# Nanobody mutations against a glutathione transferase

The target is a glutathione transferase from Panagrolaimus superbus.

Target sequence: MFALQCQDALEAVHPWIVSAIRKESEEKIAEAWNNIAVPKFRDTFGKYFEAQLKKNGSGYLIGDKISWVDFIAASFCDVMVYRGNSSALDEFPLLKTFWKNIYANPKLAAAIEKEHSYSF

Starting nanobody, with residues numbered sequentially along the chain: QVQLVESGGGLVQAGGSLRLSCAASGFTIFFSEFYWYRQAPGKEREWVAAIAIRFNVTEYADSVKGRFTISRDNAKNTVYLQMNSLKPEDTAVYYCYVERRGRYWGQGTQVTVSA

Here is the predicted structure of the unmutated complex.
């Protein structure tokens, strides 16, 4: 279930990722973001994982302990916020809290702090 | 501090293979987009390959597609470029590059493909 939802979400935003890493024009990257990635993120990944977090109730996507699915989903949220639109999670409060909590995990904290500190 | 160190370049005959490495330090590569560029004598630096590591999305310049493969090893914090079926036209200094909250280049590794 979760692997299929992550794959569907990745396929939905794939044109934007490709445009960005090929360094296409700013106009083409923005078009892929605004017209493809944001609507599909909102209607698939965002809605699905927000509902799953509400259903599971633990602060994790599966069970009551952190797992690899949580890292992948949080990483996708991080890309949407830092490389796309800083308000991307505003309509998904559980997912926003989830992203922040996973990124506070000690296994990731040092790497995340170092990356954010380079954003001067 | 972000540092990128390329290795694995050398002299090889046409049709041969080489594997370049780009060892990264100062950050974890999982969150990054990595690029290989190359620059032949007298030419502008040109893009070769890219990987969005966390999503495993790869893209290649048309001139190398099917012959080169970009990959990574997150545990070794290293990005690779496997270069097969090498041609004299692939002769260049190869650079790895990461764009995060700044632009960081390695110092380059020479690849020379003889006829």
């Amino acid at each position: 279930m979760f692997a299929l939802q992550c794959q569907d979400a990745l396929e939905a935003v794939h044109p934007w990722i490709v445009s960005a890493i090929r360094k296409e024009s700013e106009e083409k990257i923005a078009e892929a973001w605004n017209n493809i990635a944001v609507p599909k993120f909102r209607d698939t990944f965002g809605k699905y994982f927000e509902a799953q977090l509400k259903k599971n109730g633990s602060g994790y996507l599966i069970g009551d302990k952190i797992s690899w699915v949580d890292f992948i989903a949080a990483s996708f949220c991080d890309v949407m916020v830092y490389r796309g639109n800083s308000s991307a999670l505003d309509e998904f409060p559980l997912l926003k809290t989830f992203w922040k909590n996973i990124y506070a995990n000690p296994k990731l904290a040092a790497a995340i702090e170092k990356e954010h500190s380079y954003s001067f | 501090q972000v540092q990128l160190v390329e290795s694995g370049g050398g002299l090889v005959q046409a049709g041969g293979s080489l594997r370049l490495s780009c060892a990264a330090s100062g950050f974890t590569i999982f969150f990054s987009e990595f690029y290989w560029y190359r620059q032949a004598p007298g030419k502008e630096r040109e893009w070769v390959a890219a990987i969005a590591i966390r999503f495993n999305v790869t893209e290649y310049a048309d001139s190398v597609k099917g012959r080169f493969t970009i990959s990574r090893d997150n545990a070794k914090n290293t990005v690779y470029l496997q270069m097969n079926s090498l041609k004299p036209e692939d002769t260049a200094v190869y650079y790895c590059y990461v764009e995060r909250r700044g632009r960081y280049w390695g110092q380059g590794t020479q690849v020379t493909v003889s006829a």

All structures and effects on binding described here are computational predictions, not measurements.

## Y97F

What happens when Y97, in the nanobody's CDR3, becomes phenylalanine?

Y97F is predicted to weaken binding, so the starting design remains the parent sequence. Y97 has no steady contact with the target, yet removing its hydroxyl leaves the complex without a reliable pose. The contacts do not explain the loss.

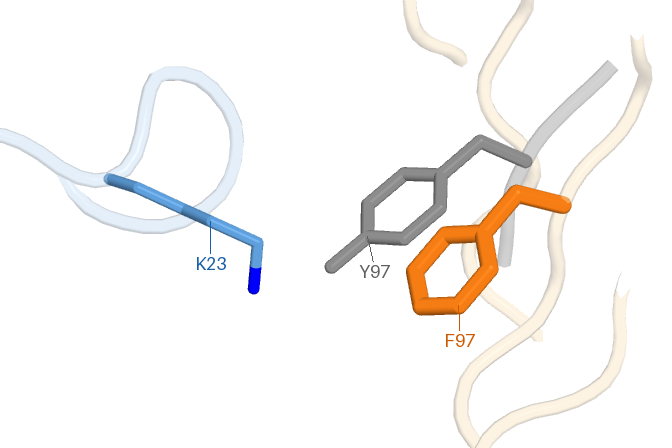
Y97F near target K23, with the old side chain in gray, the new one in orange and target residues in blue. Each close-up shows one of several predicted models, with close polar atoms joined by dashes; the description keeps to bonds found in a majority of the models.

## Y97S and R101T

How does the nanobody fare with two smaller CDR3 side chains, Y97S and R101T?

It ranks far lower, and neither mutation is kept. R101 only grazes target Y82 and Y97 has no regular partner, but the variant cannot be placed with confidence. These residues may support the loop's shape, though their effects cannot be separated here.

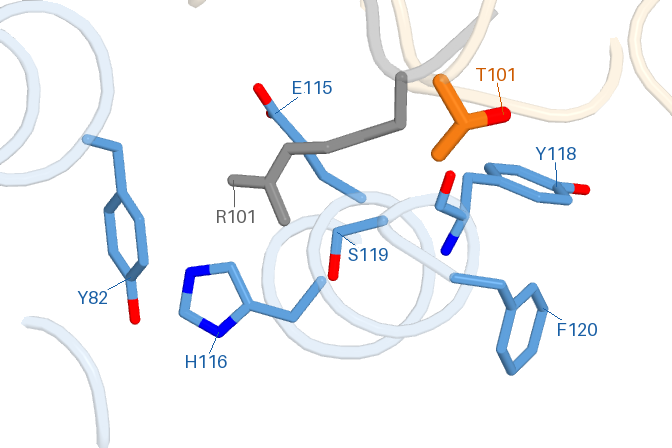
R101T overlaid on the earlier pose, with target Y82, H116, Y118 and F120.

## F31H and Y97F

What follows from combining F31H in CDR1 with Y97F?

The pair is predicted to diminish binding greatly and is dropped. F31 rests against target Y103, L108 and I112, whereas the variant has no dependable pose. Since Y97F alone costs less, F31H probably adds to the damage, with polar histidine a poor match for that hydrophobic patch.

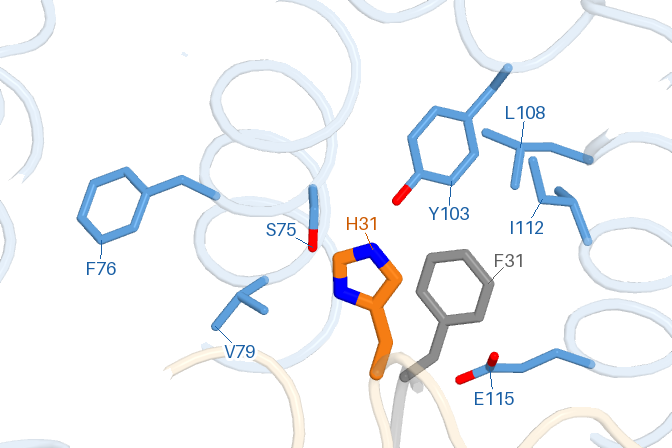
F31H overlaid on the earlier pose, among target residues including Y103, L108 and I112.

## E33D and I53L

What is the effect of two conservative mutations, E33D in CDR1 and I53L in CDR2?

Together they rank much lower, leaving the parent sequence unchanged. E33 forms a salt bridge with target R83, I53 has no consistent partner, and the variant's placement is uncertain. Aspartate keeps the charge but is one carbon shorter, so it may struggle to reach R83. A cost from I53L cannot be excluded.

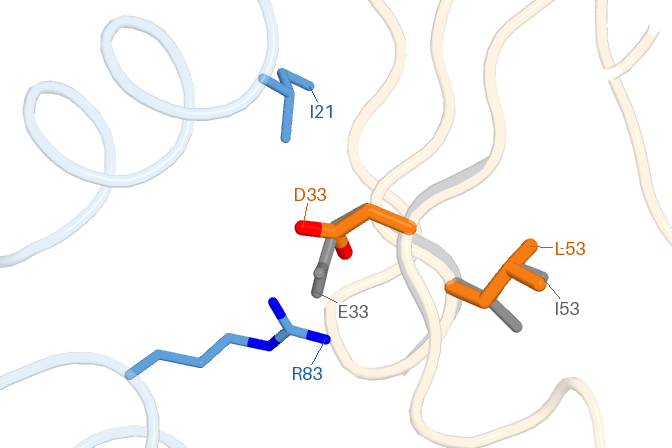
E33D and I53L overlaid on the earlier pose, with target I21 and R83.

## E59Q

What does the CDR2 mutation E59Q do?

It is predicted to weaken binding sharply and is discarded. E59 lies along target V18, I21 and R22 and forms a salt bridge with R22. With glutamine, no convincing pose emerges. The two side chains are nearly the same size, which points to the negative charge as the important feature.

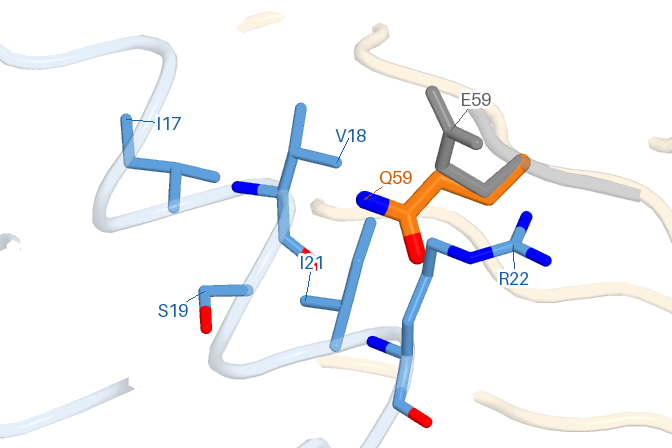
E59Q overlaid on the earlier pose, beside target V18, I21 and R22.

## Y35W

How does Y35W in CDR1 affect the design?

This mutation is predicted to boost binding and enters the parent sequence. Like the tyrosine, W35 sits against target I21 and K23, but it adds a hydrogen bond to the I21 backbone, something its indole NH can donate. Nanobody R101 also settles against target Y82. The added contacts plausibly help in this setting.

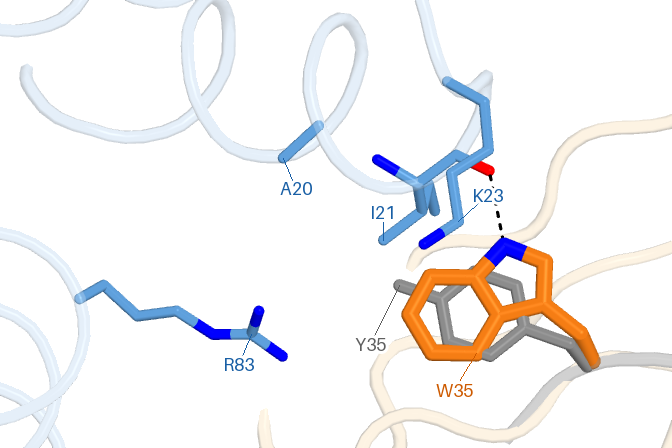
Y35W with the old binder overlaid on the new pose, near target I21, K23 and R83.

## A52F

What happens when A52 in CDR2 is enlarged to phenylalanine?

A52F ranks higher and is carried forward. Alanine touches only target I21, while the ring reaches I17 and V79 as well, probably covering more hydrophobic surface on the target's helices. Nearby, nanobody E33 trades packing against target I21 for packing against R83, and nanobody F55 gains target F120.

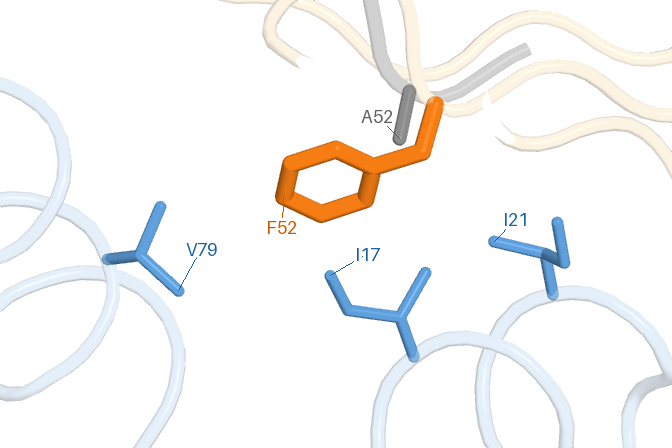
A52F with target I17, I21 and V79.

## F52I and R54N

What comes of making F52I and R54N together in CDR2?

Predicted binding weakens, so the parent sequence stands. I52 keeps target I21 but loses I17 and V79. R54 has a salt bridge with target D78, packs against S75, D78 and V79, and hydrogen bonds to the side chain and backbone of S75. The shorter N54 retains only packing and a side-chain hydrogen bond with S75. Either mutation could be responsible.

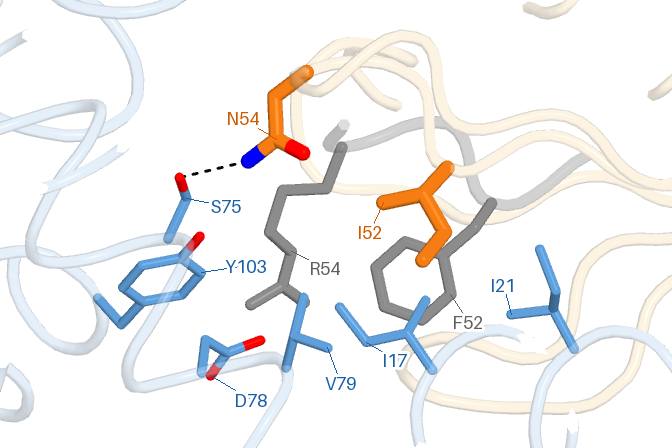
F52I and R54N with target I17, I21, S75, D78 and V79.

## R54L and G102R

How does the design respond to R54L in CDR2 with G102R in CDR3?

The pair is predicted to strengthen binding, and both mutations join the parent sequence. L54 gives up arginine's salt bridge and hydrogen bonds and instead nestles against target L10 and S75. R102 just brushes target A109, where glycine had no steady contact.

The pose also shifts. In CDR1, T28 gains target I112, F30 moves from I112 and Y118 to F120, and F31 exchanges Y103 for F71. Leucine may suit this arrangement's nonpolar surroundings, but neither mutation is tested alone.

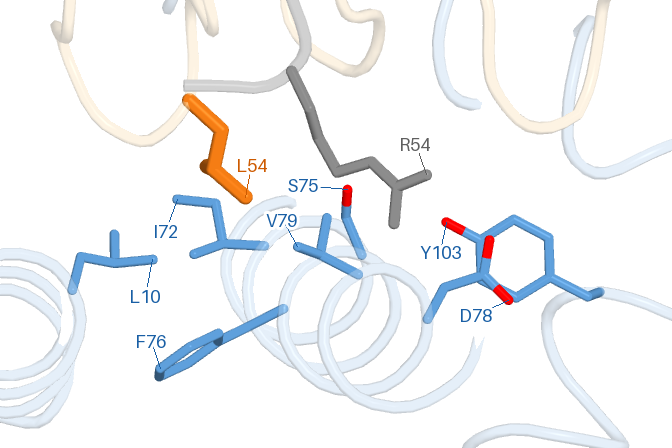
R54L among target residues including L10, S75 and D78.

## F30I and W35Y

What is the result of two CDR1 mutations, F30I and the reversion W35Y?

The variant ranks far below the parent sequence and is set aside. F30 leans on target F120, while I30 finds no steady partner. Y35 keeps target I21 and adds a hydrogen bond to R83. Elsewhere, nanobody F31 loses target I72, and L54 loses target L10 and S75. The lost packing may matter, though this trial alone cannot assign it to either mutation.

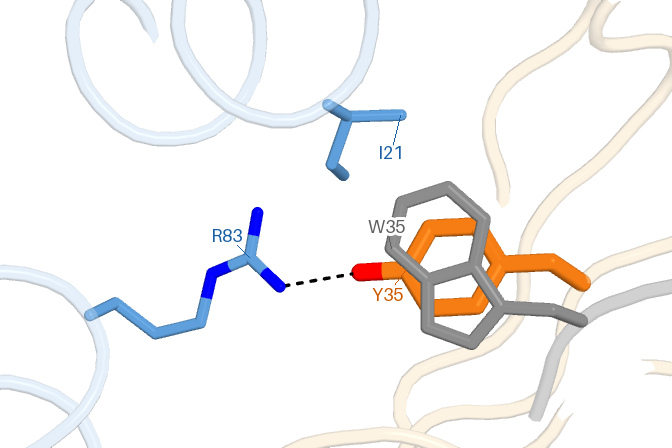
W35Y with target I21 and R83.

## W35Y

What does W35Y do by itself?

Predicted binding is essentially unchanged, and the parent sequence keeps W35. Tyrosine swaps tryptophan's packing against target I21 for a hydrogen bond to R83, and nanobody R103 gains target Y82. These changes seem to balance, so tryptophan's earlier advantage depends on context. The result also points to F30I as the main cost in the previous trial.

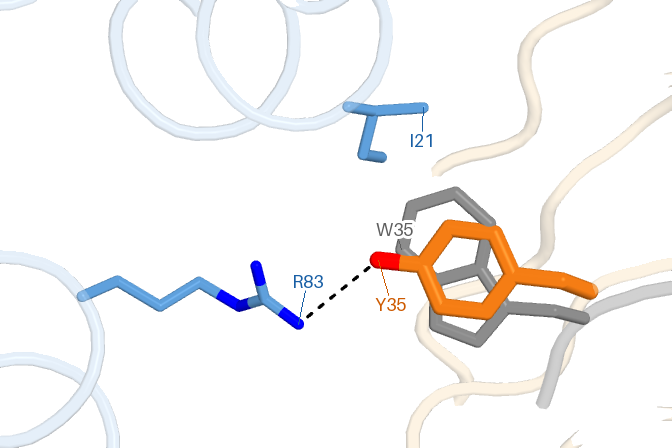
The single mutation W35Y beside target I21 and R83.

## F30P and R103N

How do F30P in CDR1 and R103N in CDR3 perform together?

They are predicted to diminish binding severely and are not retained. Position 30 loses target F120, and position 103 loses a faint contact with target Y82. As the pose shifts, nanobody T28 and F31 leave target I112, and E99 loses its hydrogen bond to target Y82. Proline's restricted backbone may distort CDR1, although R103N could contribute too.

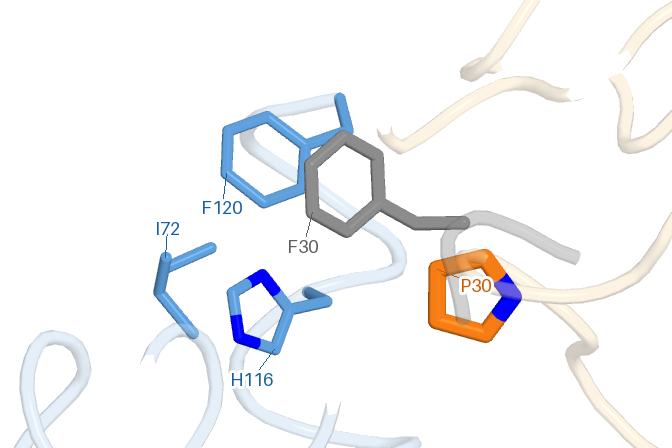
F30P with target I72, H116 and F120.

## F30I

What happens with F30I alone?

It ranks much lower, and F30 stays. The isoleucine touches target W68 in place of F120. In this parent sequence, a shorter, branched side chain apparently cannot make up for the contact between the two aromatic rings.

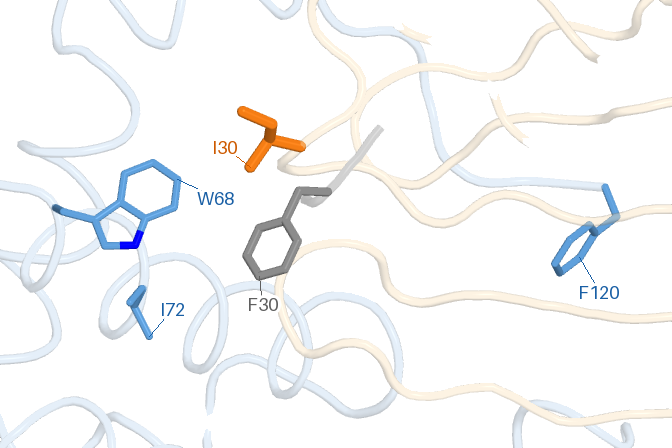
F30I with target W68, I72 and F120.

## F55W

What is the effect of a larger ring in CDR2, through F55W?

A large drop in binding is predicted, so the mutation is rejected. F55 fits among target L10, V13, H14, I17, F76 and V79, and its backbone hydrogen bonds to H14. Tryptophan loses V13 and H14, including that bond, and neighboring L54 loses target L10. The pocket seems too snug to seat the larger ring in the same way.

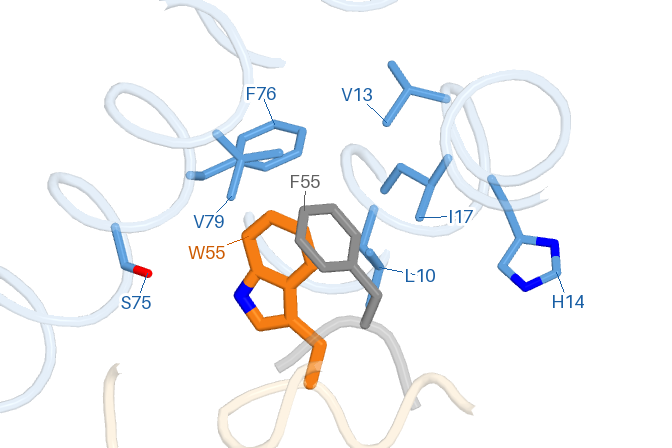
F55W among target L10, V13, H14, I17, F76 and V79.

## F52Y

What does adding a hydroxyl through F52Y in CDR2 do?

The variant ranks far lower and is not carried forward. F52 now lies against target I17, I21 and R83, but tyrosine yields no trustworthy pose. The hydroxyl may lack room or a hydrogen-bonding partner there, though that remains a guess without a reliable structure.

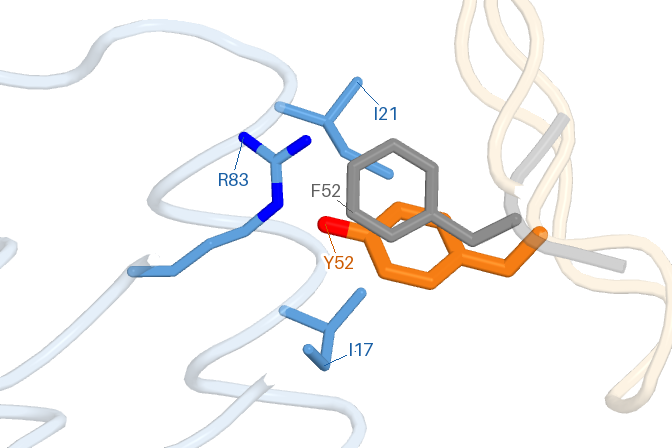
F52Y overlaid on the earlier pose, with target I17, I21 and R83.

## E99F

How does the nanobody respond to E99F in CDR3?

Predicted binding falls steeply, and E99 is retained. The glutamate hydrogen bonds to target Y82 and forms a salt bridge with R83. Phenylalanine can do neither, and the variant cannot be positioned confidently. This polar spot appears to need its acidic partner.

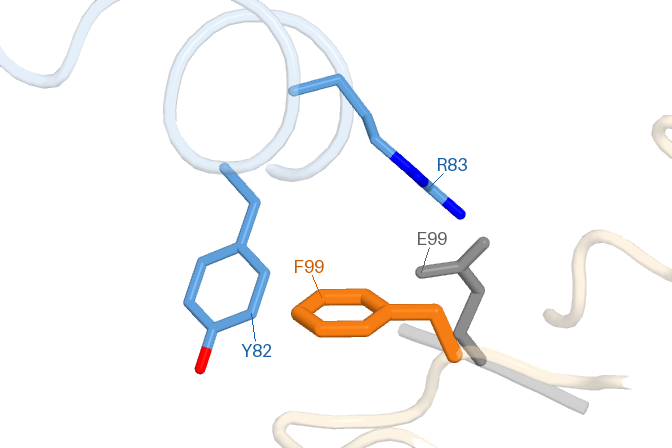
E99F with target Y82 and R83.

## F30I and F52A

What happens when F30I is paired with the reversion F52A?

This combination is predicted to boost binding and becomes the parent sequence. I30 leaves target F120 for W68 and H116. A52 keeps I21 while giving up I17 and R83. Nanobody E33 now packs against target R83, and W35 regains target K23 and its hydrogen bond to the I21 backbone, although nanobody D62 loses a salt bridge with target R22.

F30I alone ranks far lower, so its effect depends on position 52. Removing the ring may let the nanobody settle in a way that suits isoleucine.

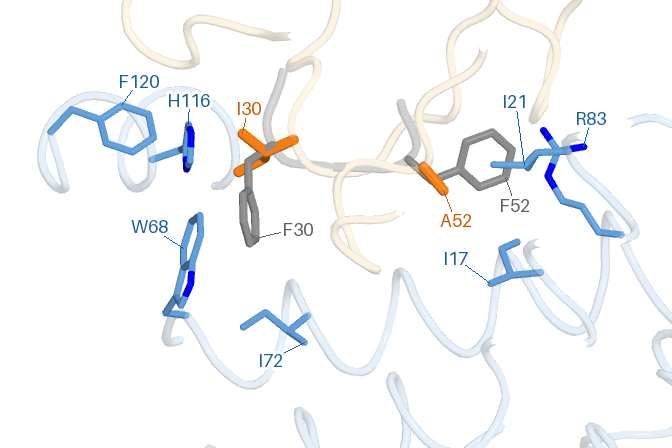
F30I and F52A with target residues including I21, W68, H116 and F120.

## F55Y and R103Y

What follows from introducing two tyrosines, F55Y in CDR2 and R103Y in CDR3?

The design ranks much lower, and both mutations are dropped. Y55 keeps target L10, I17 and F76 and gains I72, but loses V13, V79 and H14, along with the backbone hydrogen bond. Y103 loses arginine's light touch on target Y82, and the pose shifts. The result echoes F55W and suggests a pocket that favors phenylalanine, though R103Y may share the blame.

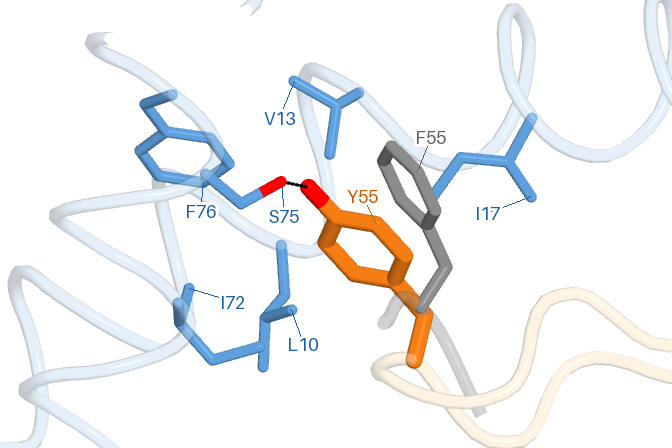
F55Y with the old binder overlaid on the new pose, among target L10, V13, I17, I72 and F76.

## V57I and R100Y

How does the design fare with V57I in CDR2 and R100Y in CDR3?

The pair is predicted to weaken binding considerably, and the parent sequence is kept. I57 holds target H14 and adds I17, but nanobody L54 loses target L10 and F76, and F55 loses V13. R100 lies against target D78, V79 and Y82 and forms a salt bridge with D78, despite the nearby positive charge of R83. Y100 keeps none of these contacts. That loss is a likely cause, but crowding by I57 is also possible.

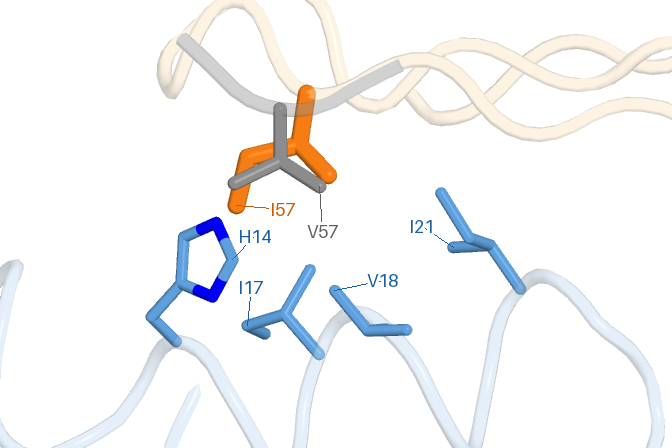
V57I with target H14, I17, V18 and I21.

## What this target wants from a binder

The best design carries F30I, Y35W, R54L and G102R, with position 52 back at alanine. It ranks far higher than the starting nanobody, and its interface is predicted with confidence.

Final sequence: QVQLVESGGGLVQAGGSLRLSCAASGFTIIFSEFWWYRQAPGKEREWVAAIAILFNVTEYADSVKGRFTISRDNAKNTVYLQMNSLKPEDTAVYYCYVERRRRYWGQGTQVTVSA

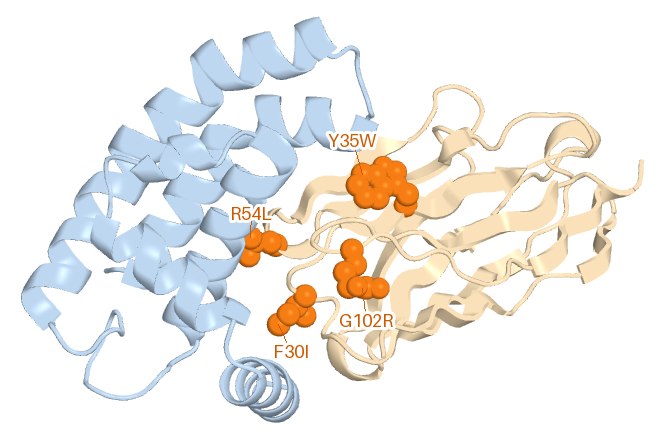
The final complex, with the target in pale blue, the nanobody in pale orange and side chains that differ from the start as orange spheres.

The predictions favor well-fitted hydrophobic side chains against the target's helices. Nanobody F55 occupies the pocket formed by target L10, V13, H14, I17, F76 and V79, with L54 alongside against L10, I72, S75 and F76. Nanobody I30 and F31 cover the patch around target W68, F71, I112 and H116. At position 35, tryptophan sits against target I21 and K23, though tyrosine does as well in one background.

They also favor complementary charges: nanobody E59 opposite target R22, E33 and E99 opposite R83, and R100 and R101 opposite D78. The evidence is clearest for E59 and E99, each of which is mutated alone.

The predictions argue against removing those acids, enlarging F55, putting histidine at 31 or tyrosine at 52, and replacing Y97 despite its lack of steady target contact. Positions 30 and 52 are best chosen together: isoleucine at 30 is favored with alanine at 52 and disfavored with phenylalanine there.